# Designing a minibinder for a Brevibacillus ChrR-like cupin domain

The chemical problem on this ChrR-like cupin domain-containing protein from Brevibacillus is a mixed surface. Leucine, methionine and phenylalanine side chains offer nonpolar contact, but they lie beside charged residues and backbone groups that need hydrogen-bond partners. A binder has to cover the former without stranding the latter.

Target sequence: MPGTYFKLLFCDLVSGNFTLLLKVDPNIKAAIHWHLHNTEAYIIEGGFYYEDGDDKGYAGYYTCESAGAIHEPFTAPEGVTMLAISHGPIGGYTDDGQLALMADARLHYLMARENGAVEFTTLVDYTHGSL

Starting binder, 94 residues: SRDKVLILIWVVGSVLAAEGFSPRVTRALVQKLYDFLNNSPESDDVEDVIQEALDISRQFLREQGVSEKDVEEIIETVQETHEKVLKTNVTKNQ

Predicted starting complex, target first:
């Protein structure tokens, strides 16, 4: 995802929970997301808006994307940095709006490992080789 | 690295599920791709392994009775999704 960056802080392959430090560049229309479970976020810097609404998140705010929510947020002119706690998979869509990816905890770990970025990730893995 | 192929296999499974393939059919292809990867020498060029995995997926879909047009659309979606995932910037914890 161009203009989107994450650090994988915590990854639990047993529960499916994972925690990201998420950063998105200024003025980015994020891909549509389907949250199969709640995703909680605390905004550290900047903010984002939802296209259909006036509600937004700015530094110091807590937000929660309920299970089943599909939103297309826009980042503020200063971008956004947030601590995101996902309680399950997030759906990813193609540019033409087709659901194509269920991004779960394991996928996030594989992405981080491919990028050499798992050295300090807290990993819960009682599956003994599912990676 | 071989993680690129593991990611591709996950993308294949996700795309098939989204296209409405049964869990049984989806797992069969995913298992076939894992078996292929496990039998591939680690010295193999990753891009060649990716292309072979896509070819295996094409043939599997044909065997399921999927039209050639739909096979190529599904594989194109897999390739596009895989590339987008690989372009996501992941940074180390500090």
């Amino acid at each position: 995802m161009p203009g989107t960056y994450f650090k994988l802080l915590f990854c639990d392959l047993v529960s499916g929970n994972f925690t990201l430090l998420l950063k998105v560049d200024p003025n980015i229309k994020a891909a549509i997301h389907w949250h199969l479970h709640n995703t909680e976020a605390y905004i550290i810097e900047g903010g984002f808006y939802y296209e259909d609404g006036d509600d937004k998140g700015y530094a110091g705010y807590y937000t929660c994307e309920s299970a089943g929510a599909i939103h297309e947020p826009f980042t503020a002119p200063e971008g956004v940095t947030m601590l995101a706690i996902s309680h399950g998979p997030i759906g990813g869509y193609t540019d033409d709006g087709q659901l194509a990816l269920m991004a779960d905890a394991r996928l996030h770990y594989l992405m981080a490992r491919e990028n050499g970025a798992v050295e300090f990730t807290t990993l819960v893995d009682y599956t003994h080789g599912s990676l | 690295s071989r993680d690129k192929v593991l990611i591709l296999i996950w993308v294949v499974g996700s795309v098939l599920a989204a296209e409405g393939f049964s869990p049984r059919v989806t797992r069969a292809l995913v298992q076939k791709l894992y078996d292929f990867l496990n039998n591939s020498p680690e010295s193999d060029d990753v891009e060649d392994v990716i292309q072979e995995a896509l070819d295996i997926s094409r043939q599997f879909l044909r065997e399921q009775g999927v039209s050639e047009k739909d096979v190529e659309e599904i594989i194109e979606t897999v390739q596009e999704t895989h590339e987008k995932v690989l372009k996501t910037n992941v940074t180390k914890n500090q």

Nothing here is a lab measurement: the structures are predicted, and each change in binding is judged by a computed score for the interface. Each round makes replacements in the binder and is compared with the baseline, the best design so far.

## The binder's tail and first helix

Round 1 combines Y34F and K92W, and predicted binding is weaker. In the baseline, binder Tyr34 hydrogen-bonds to target Arg106, while Lys92, in the binder's tail, rests against target Gly116 and Ala117. Phenylalanine lacks the hydroxyl and tryptophan adds bulk, but the variant cannot be placed reliably, so the cause stays open.

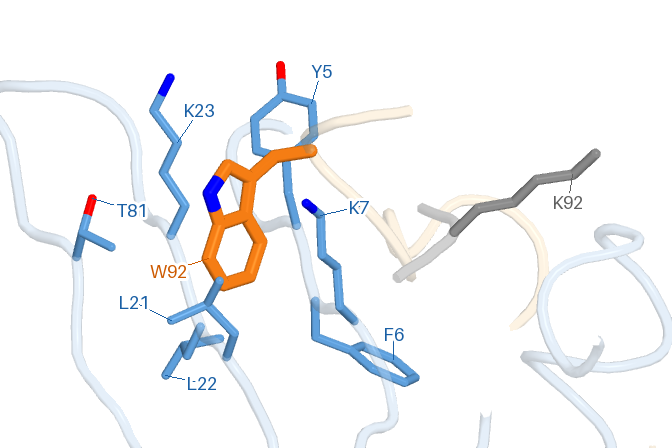
K92W overlaid on the baseline pose, with the old side chain gray, the new one orange and target residues, including Tyr5, Phe6 and Lys7, blue. Only one of the repeated predictions is pictured each time, with dashes for its possible hydrogen bonds; the discussion ignores those that don't recur across predictions.

With T91I in round 2, the modelled interaction gets stronger. Binder Thr91 pairs its backbone with target Phe6 and touches Lys7 on the same strand. Isoleucine keeps both and adds target Tyr5, probably because a larger, nonpolar, β-branched side chain covers more of the strand while still suiting an extended backbone. Binder Ser14 loses a hydrogen bond and Lys84 a salt bridge, yet Ile91 is carried forward.

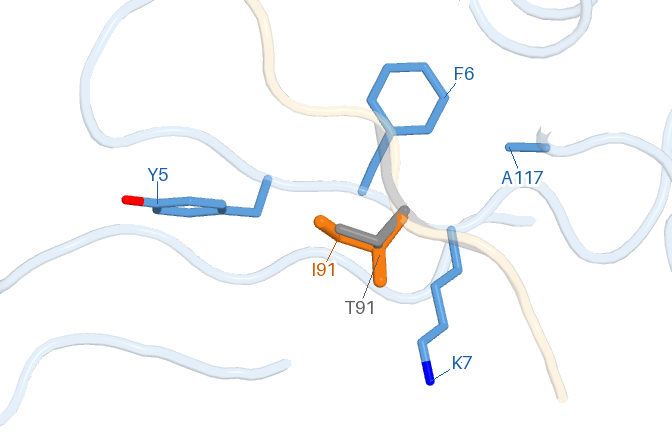
T91I beside target Tyr5, Phe6, Lys7 and Ala117.

Round 3 makes W10H, which is superior by the score and joins the baseline. Both rings, projecting from helix 1, hydrogen-bond to the backbone of target Met102 and touch Leu107. Histidine gives up contact with target Asp104, while binder Ser14 regains its bond to the Met102 backbone and Val85 reaches target Leu101. The smaller ring may let its neighbours settle closer.

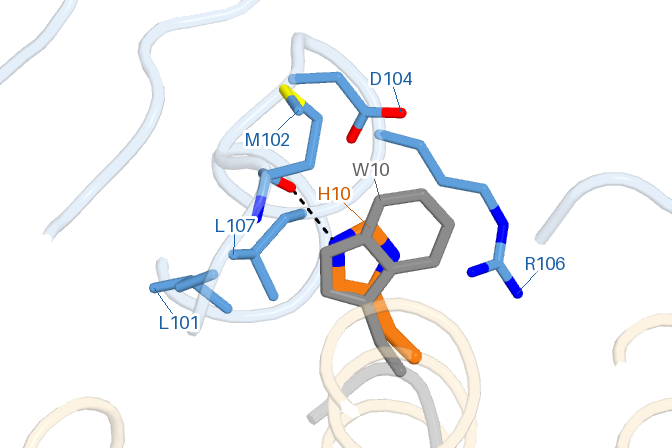
W10H among target Leu101, Met102, Asp104 and Leu107.

L6M, in round 4, leaves predicted binding about the same. Binder Leu6 lies against target Leu110, and the longer methionine also reaches Leu131. The extra reach brings no evident benefit, so leucine stays.

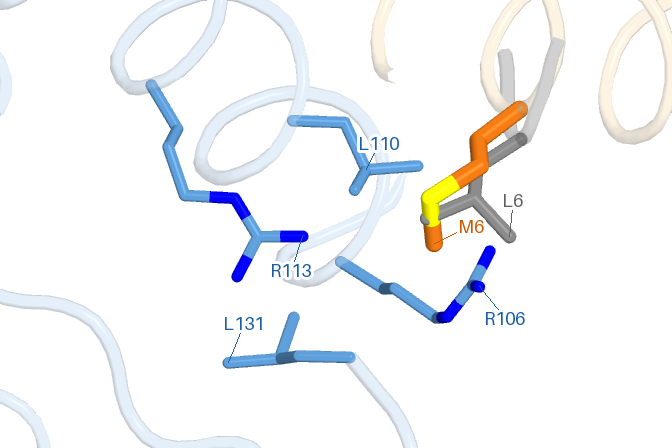
L6M near target Leu110, Arg113 and Leu131.

Round 5 pairs L6A with K92R and is level by the score. Even alanine still touches target Leu110, suggesting that size matters little at binder position 6. Arg92 keeps lysine's contacts and adds a hydrogen bond to the backbone of target Gly116. Neither replacement is kept.

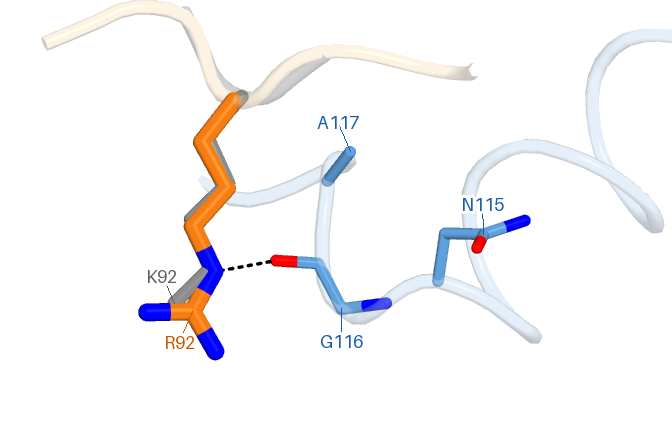
K92R alongside target Asn115, Gly116 and Ala117.

## The face of the target helix

Round 6 brings D3T, K4E, V90I and N93V, and the result is expected to be a far weaker binder. In the baseline, binder Asp3 forms a salt bridge with target Arg113, and Lys4 lies against Glu114. Threonine removes the charge from that bridge, while glutamate would put one acid beside another. In the tail, Ile90 enlarges a residue that meets target Phe6, Met111, Ala112 and Asn115, and Val93 lacks the amide of asparagine, which hydrogen-bonds to the target backbone. Electrostatics is a plausible culprit, but there is no dependable structure to confirm it.

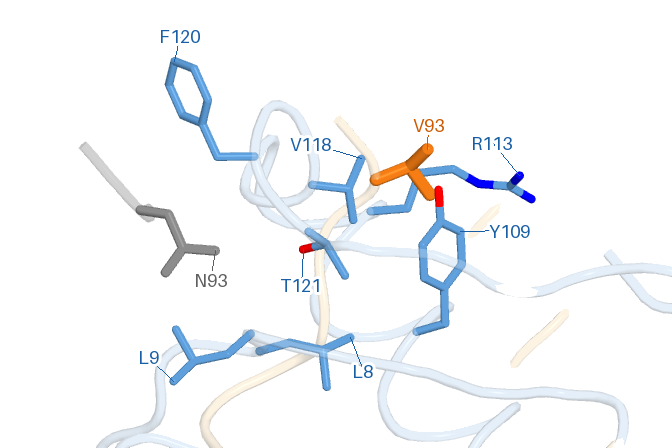
N93V overlaid on the baseline pose near target Leu8, Leu9 and Phe120.

In round 7, D3Y, K4N, H10V and T81S make predicted binding much weaker. Again the binder loses its charges beside target Arg113 and Glu114. Valine also cannot reproduce histidine's side-chain bond to the target Met102 backbone, and serine lacks the methyl group that threonine can offer target Leu101. The pose is too uncertain to separate these effects.

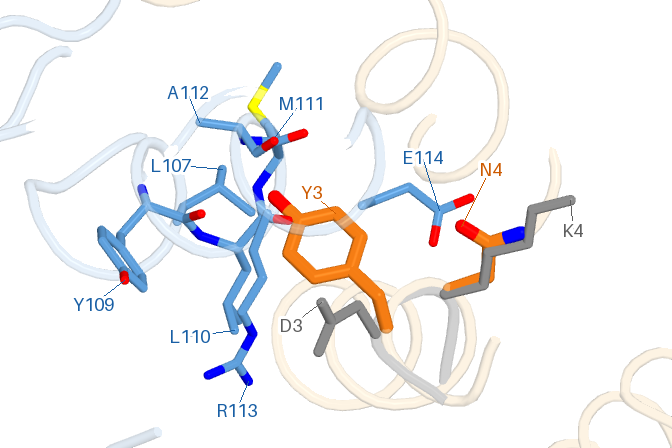
D3Y and K4N overlaid on the baseline pose beside target Leu110, Arg113 and Glu114.

Round 8 tests I7D alone, and the modelled interaction gets far weaker. Binder Ile7 sits against target Leu107, Leu110 and Met111, the nonpolar face of the helix. The variant has no trustworthy pose, but the likely explanation is that aspartate removes hydrocarbon contact and would have to shed water without finding a charged partner.

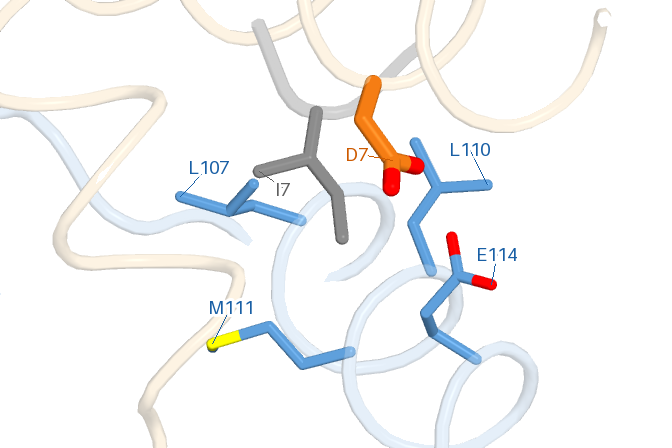
I7D facing target Leu107, Leu110, Met111 and Glu114.

## The target strand around Leu101 and the nearby rim

A18L and T81V arrive together in round 9, giving stronger predicted binding. Binder Ala18 touches only target Leu99, whereas leucine extends along Leu99, Ala100, Leu101 and Met102. On helix 4, Val81 keeps threonine's contact with target Leu101, with a methyl in place of the hydroxyl. Binder Glu19 and Glu80 also gain hydrogen bonds, to target Gln98 and the Asp95 backbone respectively, although bonds to target Met1 are lost. Better nonpolar coverage probably helps, and both replacements are carried forward without either earning sole credit.

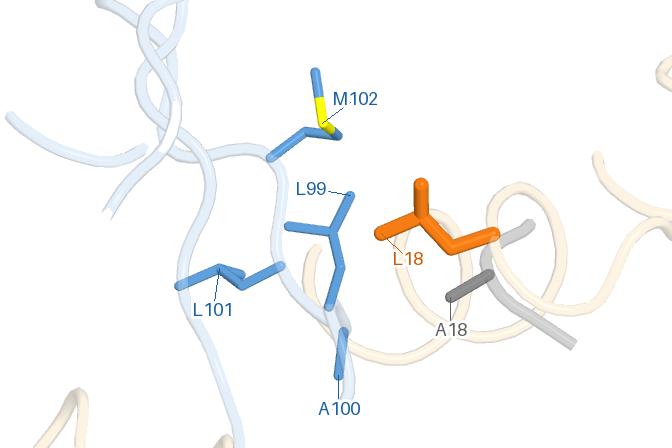
A18L along target Leu99, Ala100, Leu101 and Met102.

Round 10 introduces E19Q, Y34H, K87A and V90F, and this design is expected to be a stronger binder. Binder positions 19 and 34 lose their hydrogen bonds to target Gln98 and Arg106, leaving only glancing contact. Ala87 makes a backbone hydrogen bond with target Met1, where lysine had no lasting contact. Phe90 keeps valine's partners and adds target Ala117. All four enter the baseline, though the contacts do not show which is responsible.

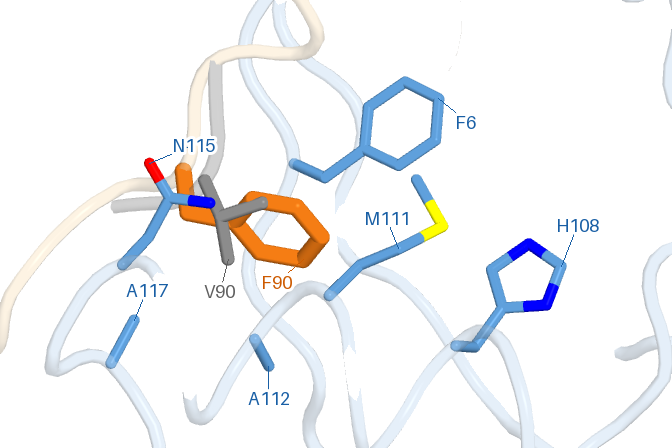
V90F among target Phe6, Met111, Ala112, Asn115 and Ala117.

Round 11 reverses one of them with A87K, and predicted binding is essentially unchanged. Lysine only grazes target Met1 and the backbone bond disappears, so that bond seems dispensable. Ala87 remains.

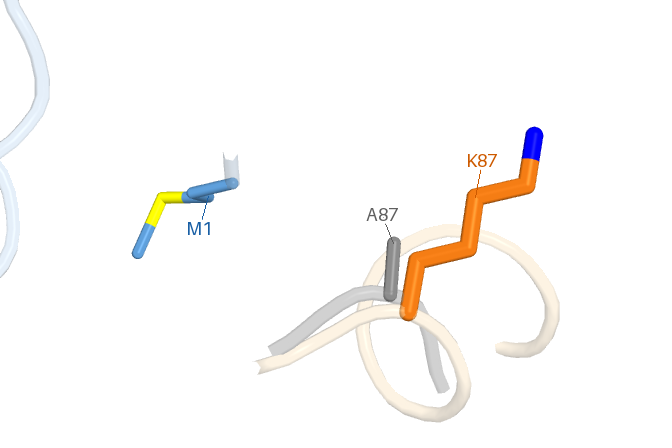
A87K next to target Met1.

The combination of D3E, V81I, V85I and T88V in round 12 is no better or worse by the score. Binder Glu3 preserves the salt bridge to target Arg113. Ile81 adds target Thr94 and Ala100, Ile85 adds Leu101, and Val88 adds Met1. These conservative replacements are tolerated together, but more contact does not mean stronger predicted binding, and none is kept.

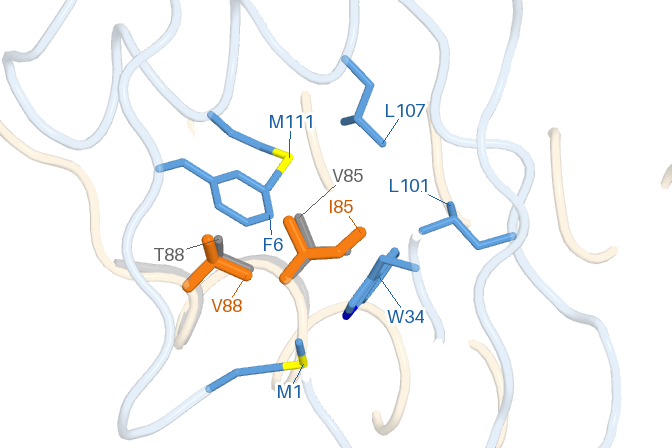
T88V and V85I near target Met1, Phe6, Leu101 and Met111.

With L18F in round 13, the modelled interaction holds steady. Phenylalanine covers the same target stretch, Leu99 to Met102, while binder Val15 loses touch with target Ala100. Leucine appears large enough and is retained.

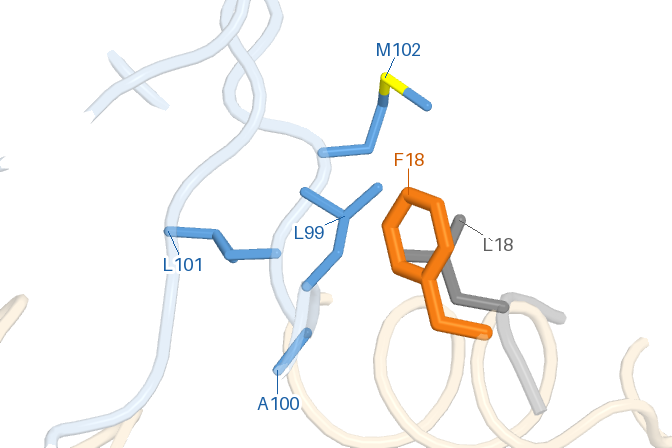
L18F against target Leu99, Ala100, Leu101 and Met102.

Round 14 makes H34E, with little change in predicted binding. Binder His34 only brushes target Arg106, and glutamate makes no persistent contact despite its complementary charge. A nearby arginine does not guarantee a salt bridge, and His34 stays.

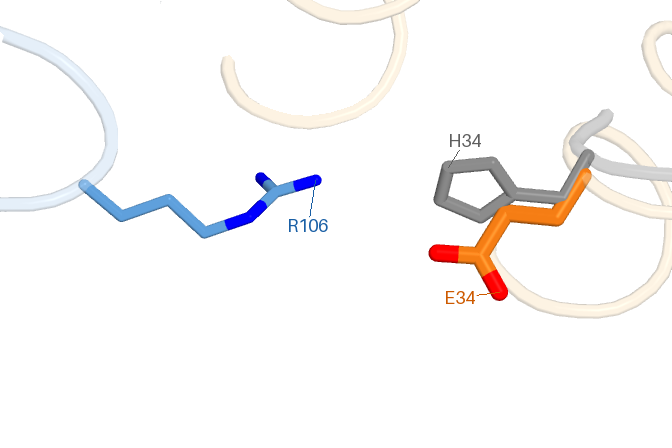
H34E with target Arg106.

## The target's N-terminal strand and adjoining contacts

I7A and I91F, in round 15, are inferior by the score. Binder Ala7 keeps target Met111 but loses Leu107 and Leu110. Phe91 retains the backbone pairing and strand contacts of isoleucine and adds target Lys23. Given the aspartate result, lost nonpolar contact at position 7 is the likelier cause, although phenylalanine is not tested alone.

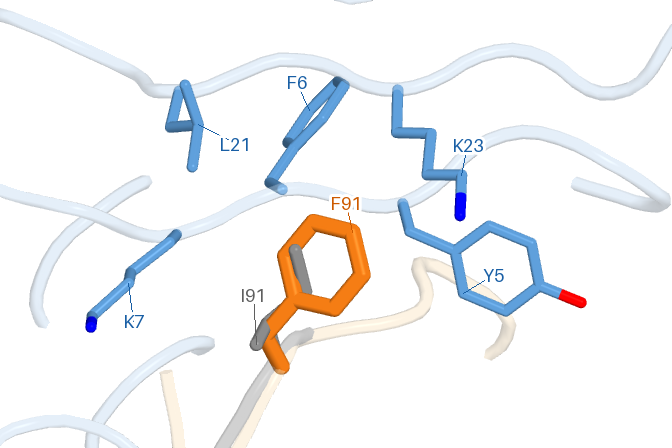
I91F beside target Tyr5, Phe6, Lys7 and Lys23.

Round 16 couples D45P with F90V, and predicted binding is about equal to the baseline's. Binder position 45 is in a loop that stays clear of the target with either residue. Val90 gives up target Ala117 but holds the rest of its site, so the aromatic ring does not look essential. The baseline stands.

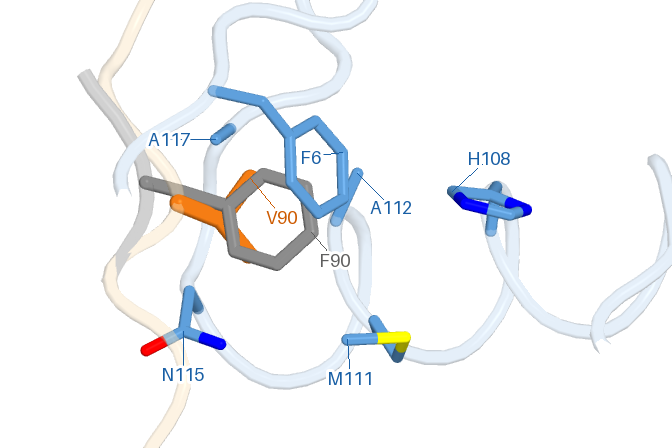
F90V among target Phe6, Met111, Ala112, Asn115 and Ala117.

After K4L, E80D, V81A and N93L in round 17, the modelled interaction gets much weaker. Binder Leu4 still touches target Glu114 but offers no positive charge. The shorter Asp80 loses target Thr94 and the Asp95 backbone bond, and Ala81 loses Leu101. Leu93 makes fuller contact than asparagine, reaching target Lys7, Leu9 and Phe120. Loosening helix 4 may outweigh that gain in the tail.

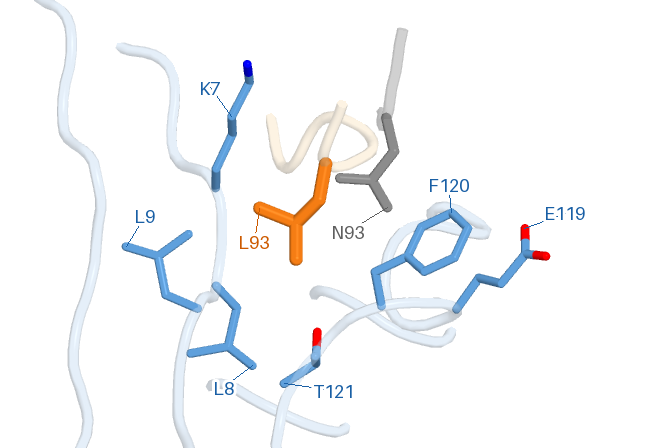
N93L near target Lys7, Leu9 and Phe120.

Round 18, with H10N, V81A, K92F and N93D, is expected to give a weaker binder. Binder Asn10 touches target Leu107 but misses the Met102 backbone bond, and Ala81 again loses Leu101. Phe92 adds target Asn115, while Asp93 only skims Lys7. The losses at positions 10 and 81 are reasonable suspects, though neither is isolated.

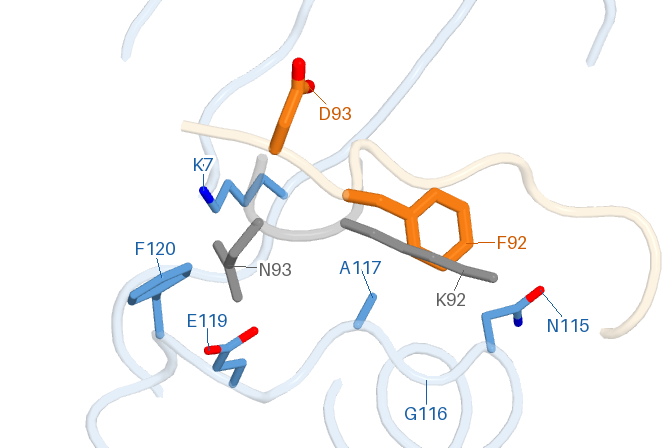
K92F and N93D near target Lys7, Asn115, Ala117 and Phe120.

Round 19 combines V46P, F90V, I91G and N93W, and the result ties by the score. Binder position 46 stays away from the target, and Val90 again drops target Ala117. Gly91 keeps only its backbone pairing with target Phe6, but Trp93 now spreads across target Tyr5 to Lys7 and Leu21 to Lys23. Tryptophan may replace the coverage that isoleucine supplied. The variant is not adopted.

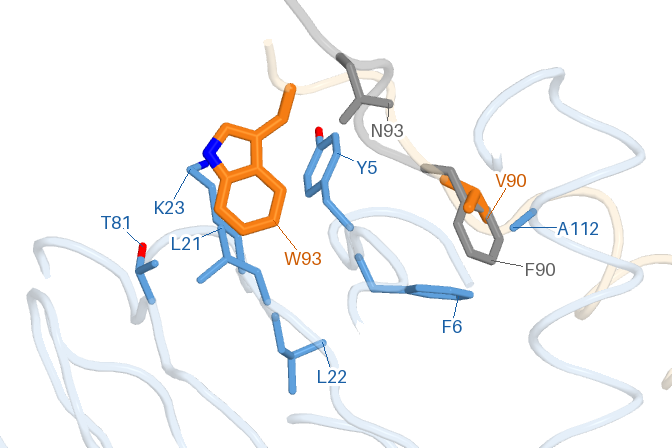
F90V and N93W near target Tyr5, Phe6, Leu21, Lys23 and Ala112.

## The whole interface

The best design is the one from round 10, carrying W10H, A18L, E19Q, Y34H, T81V, K87A, V90F and T91I. Its predicted binding is far stronger than the starting binder's, and its interface is modelled with confidence.

Final sequence: SRDKVLILIHVVGSVLALQGFSPRVTRALVQKLHDFLNNSPESDDVEDVIQEALDISRQFLREQGVSEKDVEEIIETVQEVHEKVLATNFIKNQ

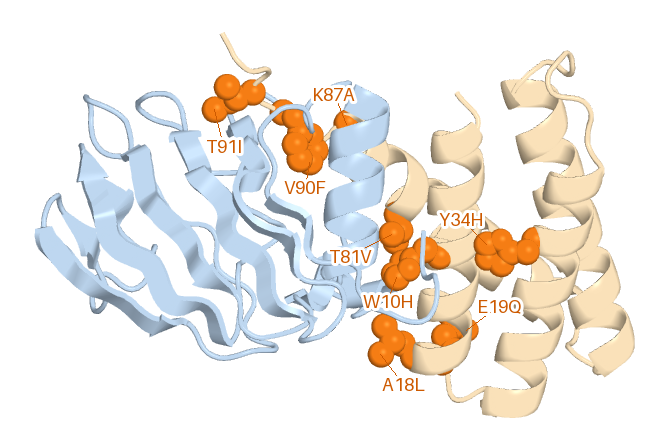
The final complex, with the target pale blue, the binder pale orange and side chains that differ from the start as orange spheres.

The predictions favor nonpolar coverage of both the target helix and its strands. That means isoleucine at binder position 7 against target Leu107, Leu110 and Met111, leucine or phenylalanine at 18, and valine or isoleucine at 81 against target Leu101. In the tail, they favor valine or phenylalanine at 90 and backbone pairing from 91 to target Phe6, with Ile91 or possibly a nearby large side chain covering that strand.

Among polar contacts, they favor histidine at binder position 10 for the target Met102 backbone. With less certainty, they support an acid at 3 for target Arg113, lysine at 4 beside Glu114, and glutamate at 80 for the Asp95 backbone. Binder positions 6, 34 and 87 show some latitude. Avoid a charge at 7, and be wary of shrinking 7 or 81, losing the hydrogen bond at 10, or stripping the charges from 3 and 4.